Student: The target is a GIY-YIG domain-containing protein from Flavobacterium: MKFYYVYILRCFDGTFYTGITNNVEARLNQHNAGLNPESYTYTRRPVNLEYIQEFTDPAQAIAFEKKFKKWSKAKKEALIKNDFDAIQALAECRNASHSKYKP

The starting minibinder is: DILDYAVNYLKKNGIYKADVMIEFLELMLDDLKDTGDRSPEALAEIDELKDAIRVVKRLRDAAQ

A model of the two together, with the target as the first chain:
């Protein structure tokens, strides 16, 4: 069984970057290394790993990544704090089940 | 191996899921390319993702 991760970096300016990978530690180090001046993260280093969610189903990983990118800053912060009650309070009633990861 | 993962996913879930797998692989490829890492290891990983995408596309097209 193979696992893939959606990971969330907090940038120095307080914004977020989202990616999908099988090796989050490598991606974190690569983003901080400043190897692509055209990247979103380049001018916003250092970046810190704030959240990881593991997936075995590609469809669920895609759906999560797209949803997170559309969330307000407040909802993103609530997810990172692992606060499901805050997420529901910021959105209309939805049945949202989120896997949490603590570094 | 990413190609093995992709092929096994389609075997278990059906070829009509090929576009989902392609999008998934493209998101992984885009993330790695965003790093700008051009080490031999990163380039090999990029090539593996590109090859997996090509194979899944060929499987999809053969099933039409």
């Amino acid at each position: 069984m193979k696992f893939y991760y959606v990971y969330i970096l907090r940038c120095f300016d307080g914004t977020f970057y989202t990616g999908i990978t099988n090796n989050v530690e490598a991606r974190l180090n690569q983003h901080n290394a400043g190897l692509n001046p055209e990247s979103y993260t380049y001018t916003r280093r250092p970046v810190n790993l704030e959240y990881i969610q593991e997936f075995t189903d590609p469809a669920q990983a895609i759906a999560f990544e797209k949803k997170f990118k559309k969330w307000s800053k407040a909802k993103k912060e609530a997810l990172i704090k692992n606060d499901f009650d805050a997420i529901q309070a910021l959105a209309e009633c939805r049945n949202a089940s989120h896997s949490k990861y603590k570094p | 191996d990413i190609l093995d993962y992709a092929v096994n996913y389609l075997k278990k879930n059906g070829i009509y899921k090929a576009d989902v797998m392609i999008e998934f692989l493209e998101l992984m490829l885009d993330d790695l390319k965003d790093t700008g890492d051009r080490s031999p290891e990163a380039l090999a990983e990029i090539d593996e993702l590109k090859d997996a995408i090509r194979v899944v596309k060929r499987l999809r097209d053969a099933a039409q």

Where do they meet?

Tutor: The binder's second helix lies across a hydrophobic patch formed by target Tyr4, Ile20, Pro58 and Ile62, then reaches a polar region around target Tyr7, Tyr17, Arg27, Gln30 and His31. Its first and third helices touch the edges. Every structure and binding outcome here is computed rather than measured. Each step makes swaps in the best design so far, the reference.

Student: Step one is Tyr5Phe, Tyr16Gly and Asp37Ser. Tyr5 packs against target Lys2, Tyr4 and Pro58 and hydrogen-bonds to the Thr56 backbone. Tyr16 has no steady contact, and Asp37 bonds to target Gln30. Is predicted affinity enhanced?

Tutor: Yes, enhanced, so this becomes the reference. Phe5 keeps the packing and Ser37 rests against target Gln30. Both hydrogen bonds seem dispensable, but the contacts don't explain the gain.

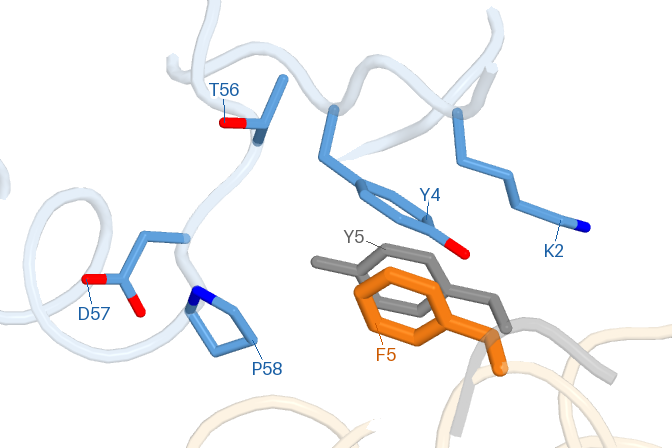
Tyr5Phe near target Lys2, Tyr4, Thr56 and Pro58, with the old side chain gray, the new one orange and target residues blue. Throughout, dashed lines are the polar contacts of just the one model drawn; the text goes by what most predictions agree on, which may be fewer bonds.

Student: Next are Asp1Asn, Phe24Leu and Leu27Lys. Asp1 grazes target Lys2, Leu27 touches target Ile20, and Phe24 contacts target Tyr4, Ile20, Pro58, Ala61 and Ile62. Does the binder stick better?

Tutor: No, predicted binding stays roughly level, and the reference stands. Lys27 forms a salt bridge with target Glu65, while Leu24 loses target Ala61 and Ile62. A gain and a loss may be cancelling.

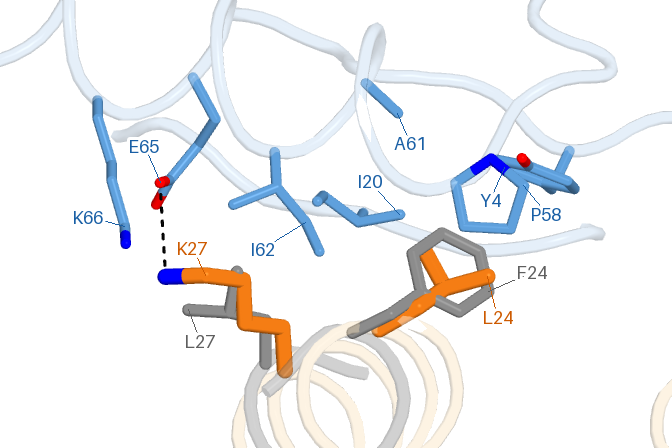
Phe24Leu and Leu27Lys near target Tyr4, Ile20, Ile62 and Glu65.

Student: Ile2 and Phe5 both lean on target Tyr4, beside Phe24. What would you anticipate from Ile2Leu, Phe5His and Phe24Pro?

Tutor: A large predicted decline, with no reliable bound structure. Proline probably disrupts the second helix while removing its central ring, though the other swaps may contribute.

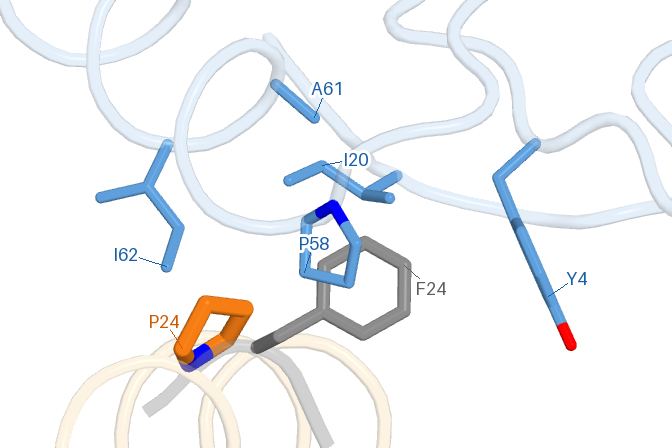
Phe24Pro laid onto the reference pose, near target Tyr4, Ile20 and Ile62.

Student: Met21 touches target Pro58, Asp34 hydrogen-bonds to target Tyr17 and Asn36, and Gly36 skims target Leu35 and Asn36. What are Met21Gly, Asp34Pro and Gly36Asp likely to do?

Tutor: Likely diminish binding greatly, and no convincing complex emerges. Glycine and proline both tend to destabilize helices, so the second helix may suffer twice.

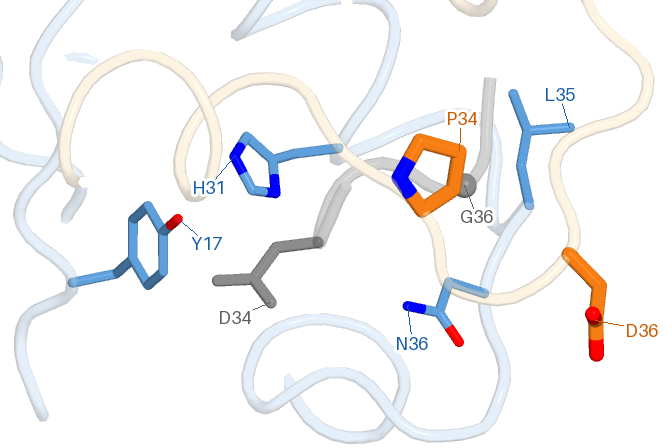
Asp34Pro and Gly36Asp laid onto the reference pose, near target Tyr17, Leu35 and Asn36.

Student: Asp1Asn and Leu27Lys return, now with Ala42Ser, at a position without steady contact. Is affinity enhanced?

Tutor: Yes, in the prediction, and all three carry forward. Asn1 has no steady partner and Ser42 brushes target Gln30. Lys27 lies along target Ile20 and Ile62 and pairs with Glu65, despite Lys69 nearby. Its greasy stem and charged tip plausibly suit the patch's rim, this time with Phe24 intact.

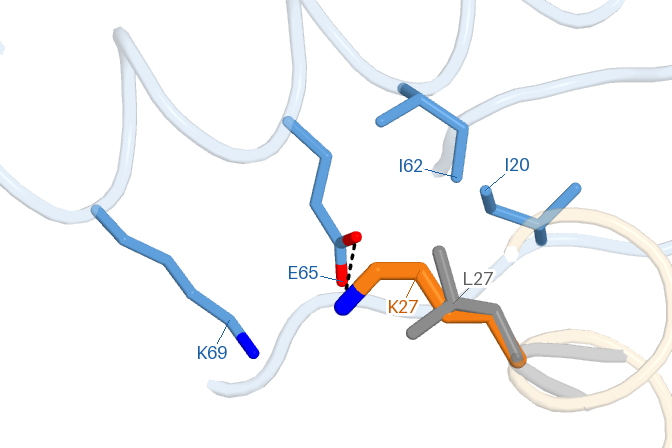
Leu27Lys among target Ile20, Ile62, Glu65 and Lys69.

Student: Val20 touches target Ala59, Met21 touches target Pro58, and Glu23 meets target Ile62 and pairs with Lys66. Do Val20Trp, Met21Tyr and Glu23Leu improve binding?

Tutor: No, they make predicted binding much worse. Trp20 shifts to target Ile62, Tyr21 stays on Pro58, and the salt bridge disappears. Binder Ile2 and Phe5 also lose contacts, suggesting that the added bulk unseats the helices.

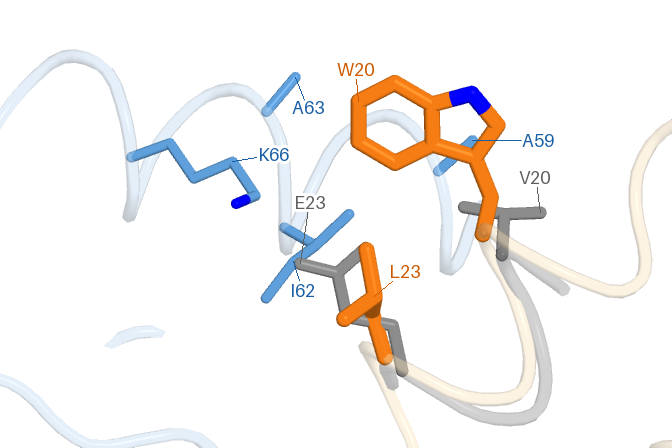
Val20Trp and Glu23Leu near target Ala59, Ile62 and Lys66.

Student: Ser37 and Ser42 both border target Gln30. What would you expect from Ser37Asp and Ser42Ala, with Val20Glu beside target Ala59?

Tutor: A predicted decline. Asp37 regains its bond to target Gln30, but binder Lys33 loses its backbone bond to target Asn36. Glu20 still touches target Ala59, where a charge may be unwelcome.

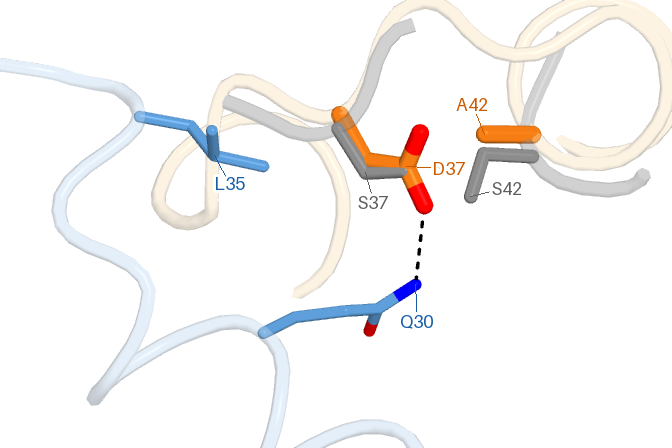
Ser37Asp and Ser42Ala near target Gln30 and Leu35.

Student: Phe5 covers target Tyr4 and Pro58, Glu23 pairs with target Lys66, and Leu32 rests on target Arg27. What are Phe5Arg, Glu23Asn and Leu32Lys likely to do?

Tutor: Likely weaken binding severely, with no dependable pose. The new positive charges would sit near target Lys2 and Arg27, so repulsion could compound the lost packing and salt bridge.

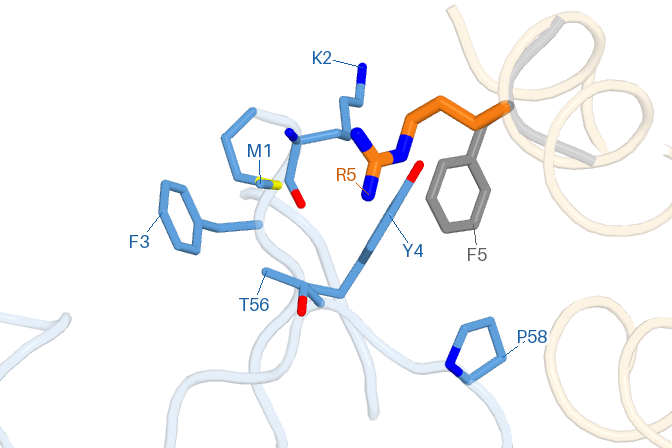
Phe5Arg laid onto the reference pose, near target Lys2, Tyr4 and Pro58.

Student: Take Glu23Ile, Ser37Asp and Arg38Ile. The first two positions face target Lys66 and Gln30, while Arg38 has no steady partner. Is affinity enhanced?

Tutor: No, it is predicted to be comparable, so the reference stays. Ile23 keeps packing on target Ile62, and Asp37 bonds to target Gln30. The lost salt bridge appears nonessential here.

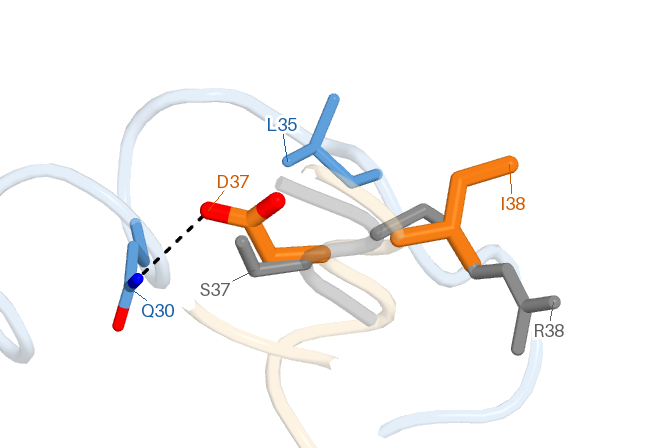
Ser37Asp and Arg38Ile near target Gln30 and Leu35.

Student: Tyr9 bonds to target Asp57 and covers Pro58, Phe24 sits in the hydrophobic patch, and Glu45 pairs with target Arg27. Do Tyr9Gln, Phe24Leu and Glu45Val make it stick better?

Tutor: No, modelled binding worsens. Gln9 bonds to the target's Thr56 backbone instead, Leu24 again misses target Ala61 and Ile62, and Val45 cannot form the salt bridge. Thinner coverage of the patch is a plausible cause.

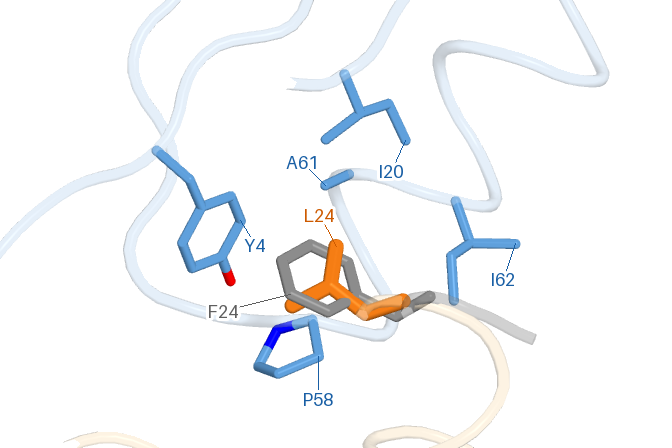
Phe24Leu among target Tyr4, Ile20, Pro58, Ala61 and Ile62.

Student: Met28 contacts target Tyr4, Ile20 and Thr21. Asp31 hydrogen-bonds to target Tyr7, Tyr17 and His31, and Ser37 touches target Gln30. What would you anticipate from Met28Ile, Asp31Phe and Ser37Tyr?

Tutor: A steep predicted decline. Ile28 keeps only target Tyr4, and Tyr37 has no steady contact. Phe31 packs along the target strand from Tyr17 to Ile20, but its ring cannot replace the hydrogen bonds, which probably matters in this polar pocket.

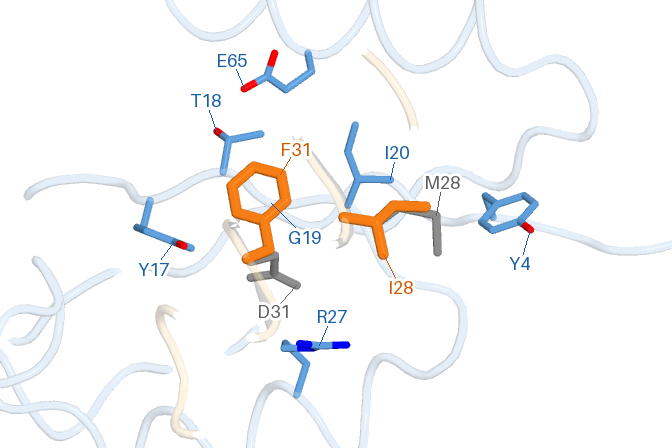
Asp31Phe and Met28Ile near target Tyr4, Tyr17, Gly19 and Ile20.

Student: What are Tyr9Phe, Asp31Asn and Ser42Asp likely to do, where the old residues meet target Asp57, the polar pocket and Gln30?

Tutor: Likely nothing much, so the reference holds. Phe9 keeps target Pro58, Asn31 still bonds to both target tyrosines, and Asp42 pairs with target Arg27. A small hydrogen-bonding group at 31 may matter more than its charge.

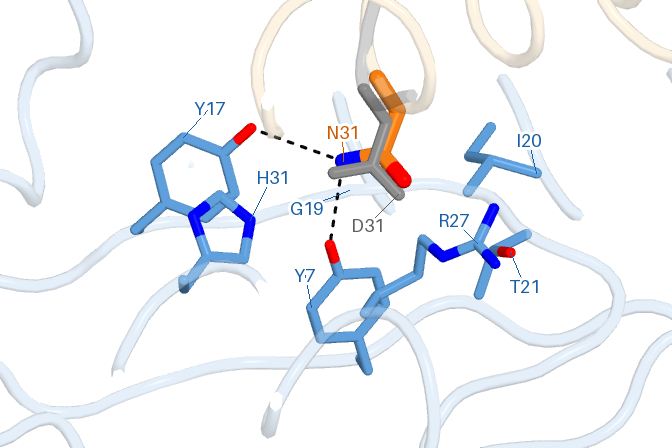
Asp31Asn near target Tyr7, Tyr17 and His31.

Student: Leu32 and Glu45 both contact target Arg27, and Ser42 grazes target Gln30. Do Leu32Phe, Ser42Glu and Glu45Asp enhance affinity?

Tutor: No, predicted affinity is diminished. Phe32 stays on target Arg27, and Glu42 takes over the salt bridge from the shorter Asp45. Binder Asp31 loses target Gly19 and His31, so the rearrangement may disturb the pocket.

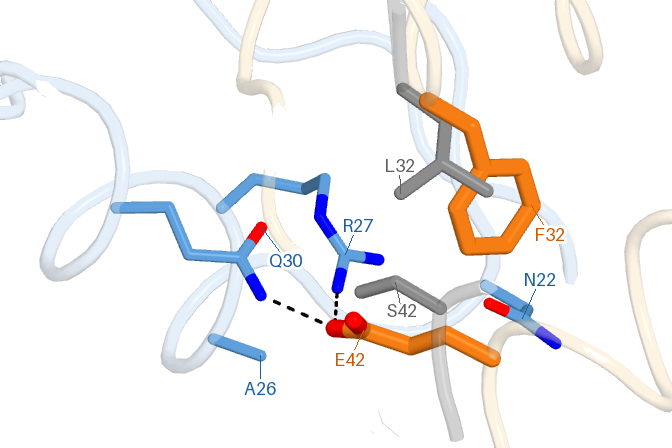
Leu32Phe and Ser42Glu near target Arg27 and Gln30.

Student: Phe5 packs on target Lys2, Tyr4 and Pro58, Lys12 has no steady contact, and Leu32 meets target Arg27. Do Phe5Tyr, Lys12Asn and Leu32Val improve binding?

Tutor: No, computed binding gets worse. Val32 keeps its contact. Tyr5 recovers its bond to the target's Thr56 backbone but leaves Pro58, and binder Tyr9 loses its bond to target Asp57. This fits a preference for Phe5 without isolating it.

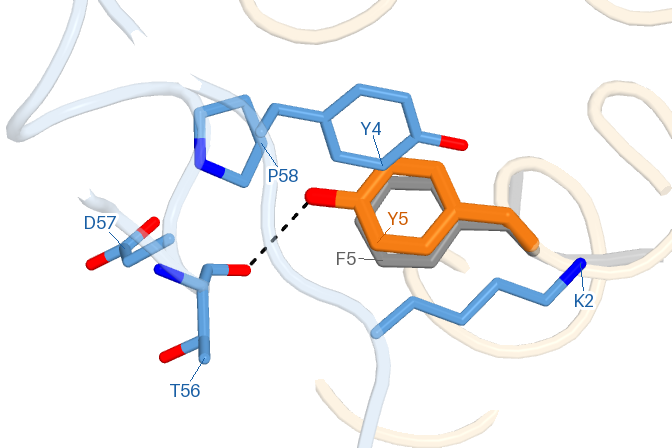
Phe5Tyr near target Tyr4, Thr56, Asp57 and Pro58.

Student: Lys33 has a backbone bond to target Asn36, while Leu32 and Glu45 flank target Arg27. What would you expect from Leu32Val, Lys33Arg and Glu45Arg?

Tutor: Essentially no predicted change, and the reference remains. Val32 still packs and Arg33 only skims target Asn36. Arg45 puts a like charge beside target Arg27, so that salt bridge seems optional.

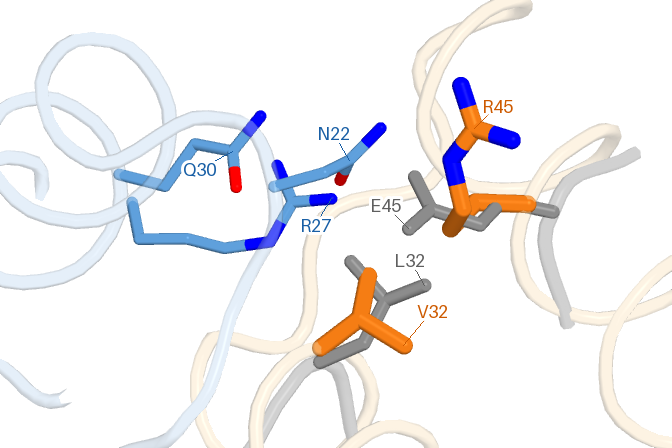
Glu45Arg and Leu32Val near target Arg27 and Gln30.

Student: Asp31 occupies the polar pocket, Leu32 covers target Arg27, and Gly36 brushes target Leu35. What are Asp31His, Leu32Gln and Gly36Phe likely to do?

Tutor: Likely diminish binding sharply. His31 bonds to target Tyr17 and Glu65 but loses the target's Tyr7 and His31. Gln32 trades packing for a hydrogen bond, and Phe36 adds little contact. As with phenylalanine, a ring at 31 may be too large.

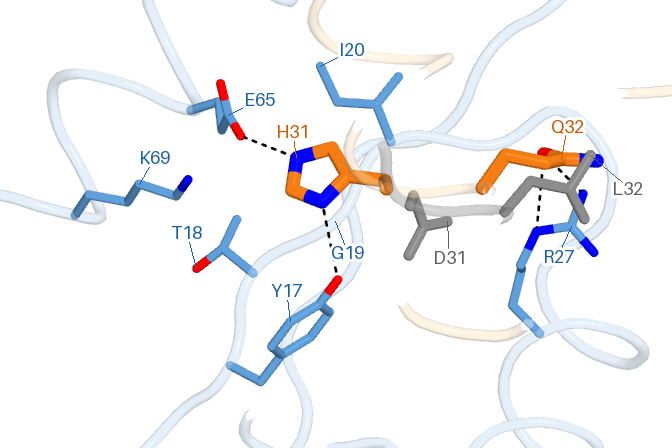
Asp31His and Leu32Gln near target Tyr17, Arg27 and Glu65.

Student: Tyr9 and Phe24 share target Pro58, and Leu32 lies against target Arg27. Do Tyr9Glu, Phe24Leu and Leu32Glu enhance affinity?

Tutor: No, predicted affinity is greatly diminished. Glu9 has no steady contact, perhaps repelled by target Asp57, and Leu24 again covers less. Glu32 pairs with target Arg27, which apparently cannot offset the lost packing.

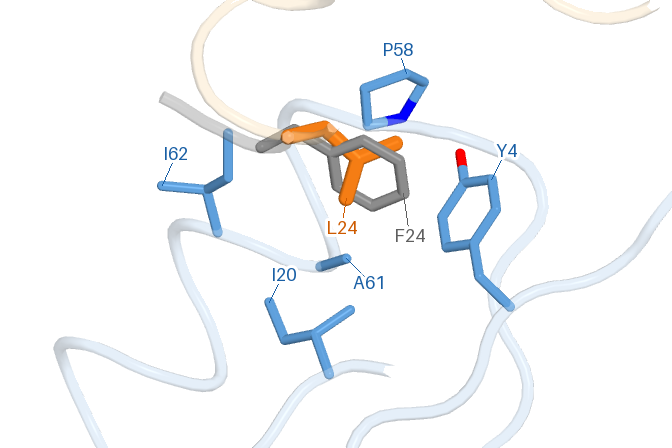
Phe24Leu beside target Tyr4, Ile20, Pro58, Ala61 and Ile62.

Student: Val20 touches target Ala59, Leu25 has no steady contact, and Lys33's backbone bonds to target Asn36. Do Val20Thr, Leu25Ala and Lys33Leu make it stick better?

Tutor: Yes, predicted binding improves, making this the reference. Thr20, similar in size to valine, touches both target Pro58 and Ala59. Ala25 has no steady partner and Leu33 only grazes target Asn36, so the contacts leave the gain largely unexplained.

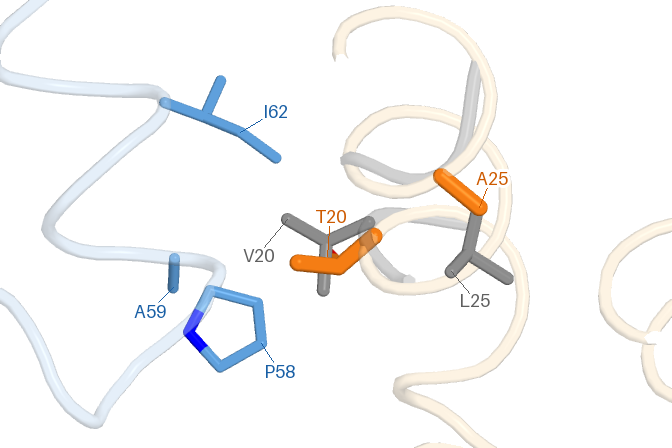
Val20Thr and Leu25Ala near target Pro58, Ala59 and Ile62.

Student: Which design is best overall?

Tutor: That one, which combines steps one, five and eighteen and is predicted to bind far better than the start: NILDFAVNYLKKNGIGKADTMIEFAEKMLDDLLDTGSRSPESLAEIDELKDAIRVVKRLRDAAQ

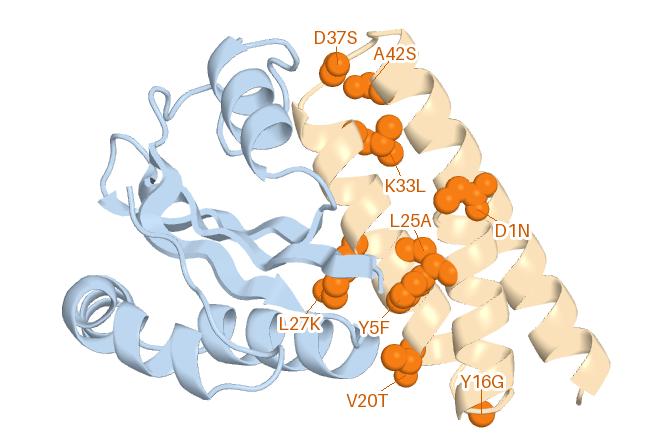
The final complex, with the target pale blue, the binder pale orange and side chains changed from the start as orange spheres.

Student: So what does this target want from a binder?

Tutor: Since swaps come in groups, single-position lessons are inferences. The predictions favor Phe24 in the hydrophobic patch, supported by Met28 and aromatic rings at 5 and 9. They favor a compact, uncharged residue at 20 and lysine at 27, reaching target Glu65. The polar pocket prefers aspartate or asparagine at 31, with Asp34 bonding alongside, and target Arg27 suits a modest hydrophobic side chain at 32. Salt bridges from 23 and 45 look negotiable. The predictions argue against proline or glycine in the second helix, rings at 31, added bulk around 20 and 21, and trading the packing at 5, 9 or 32 for charge.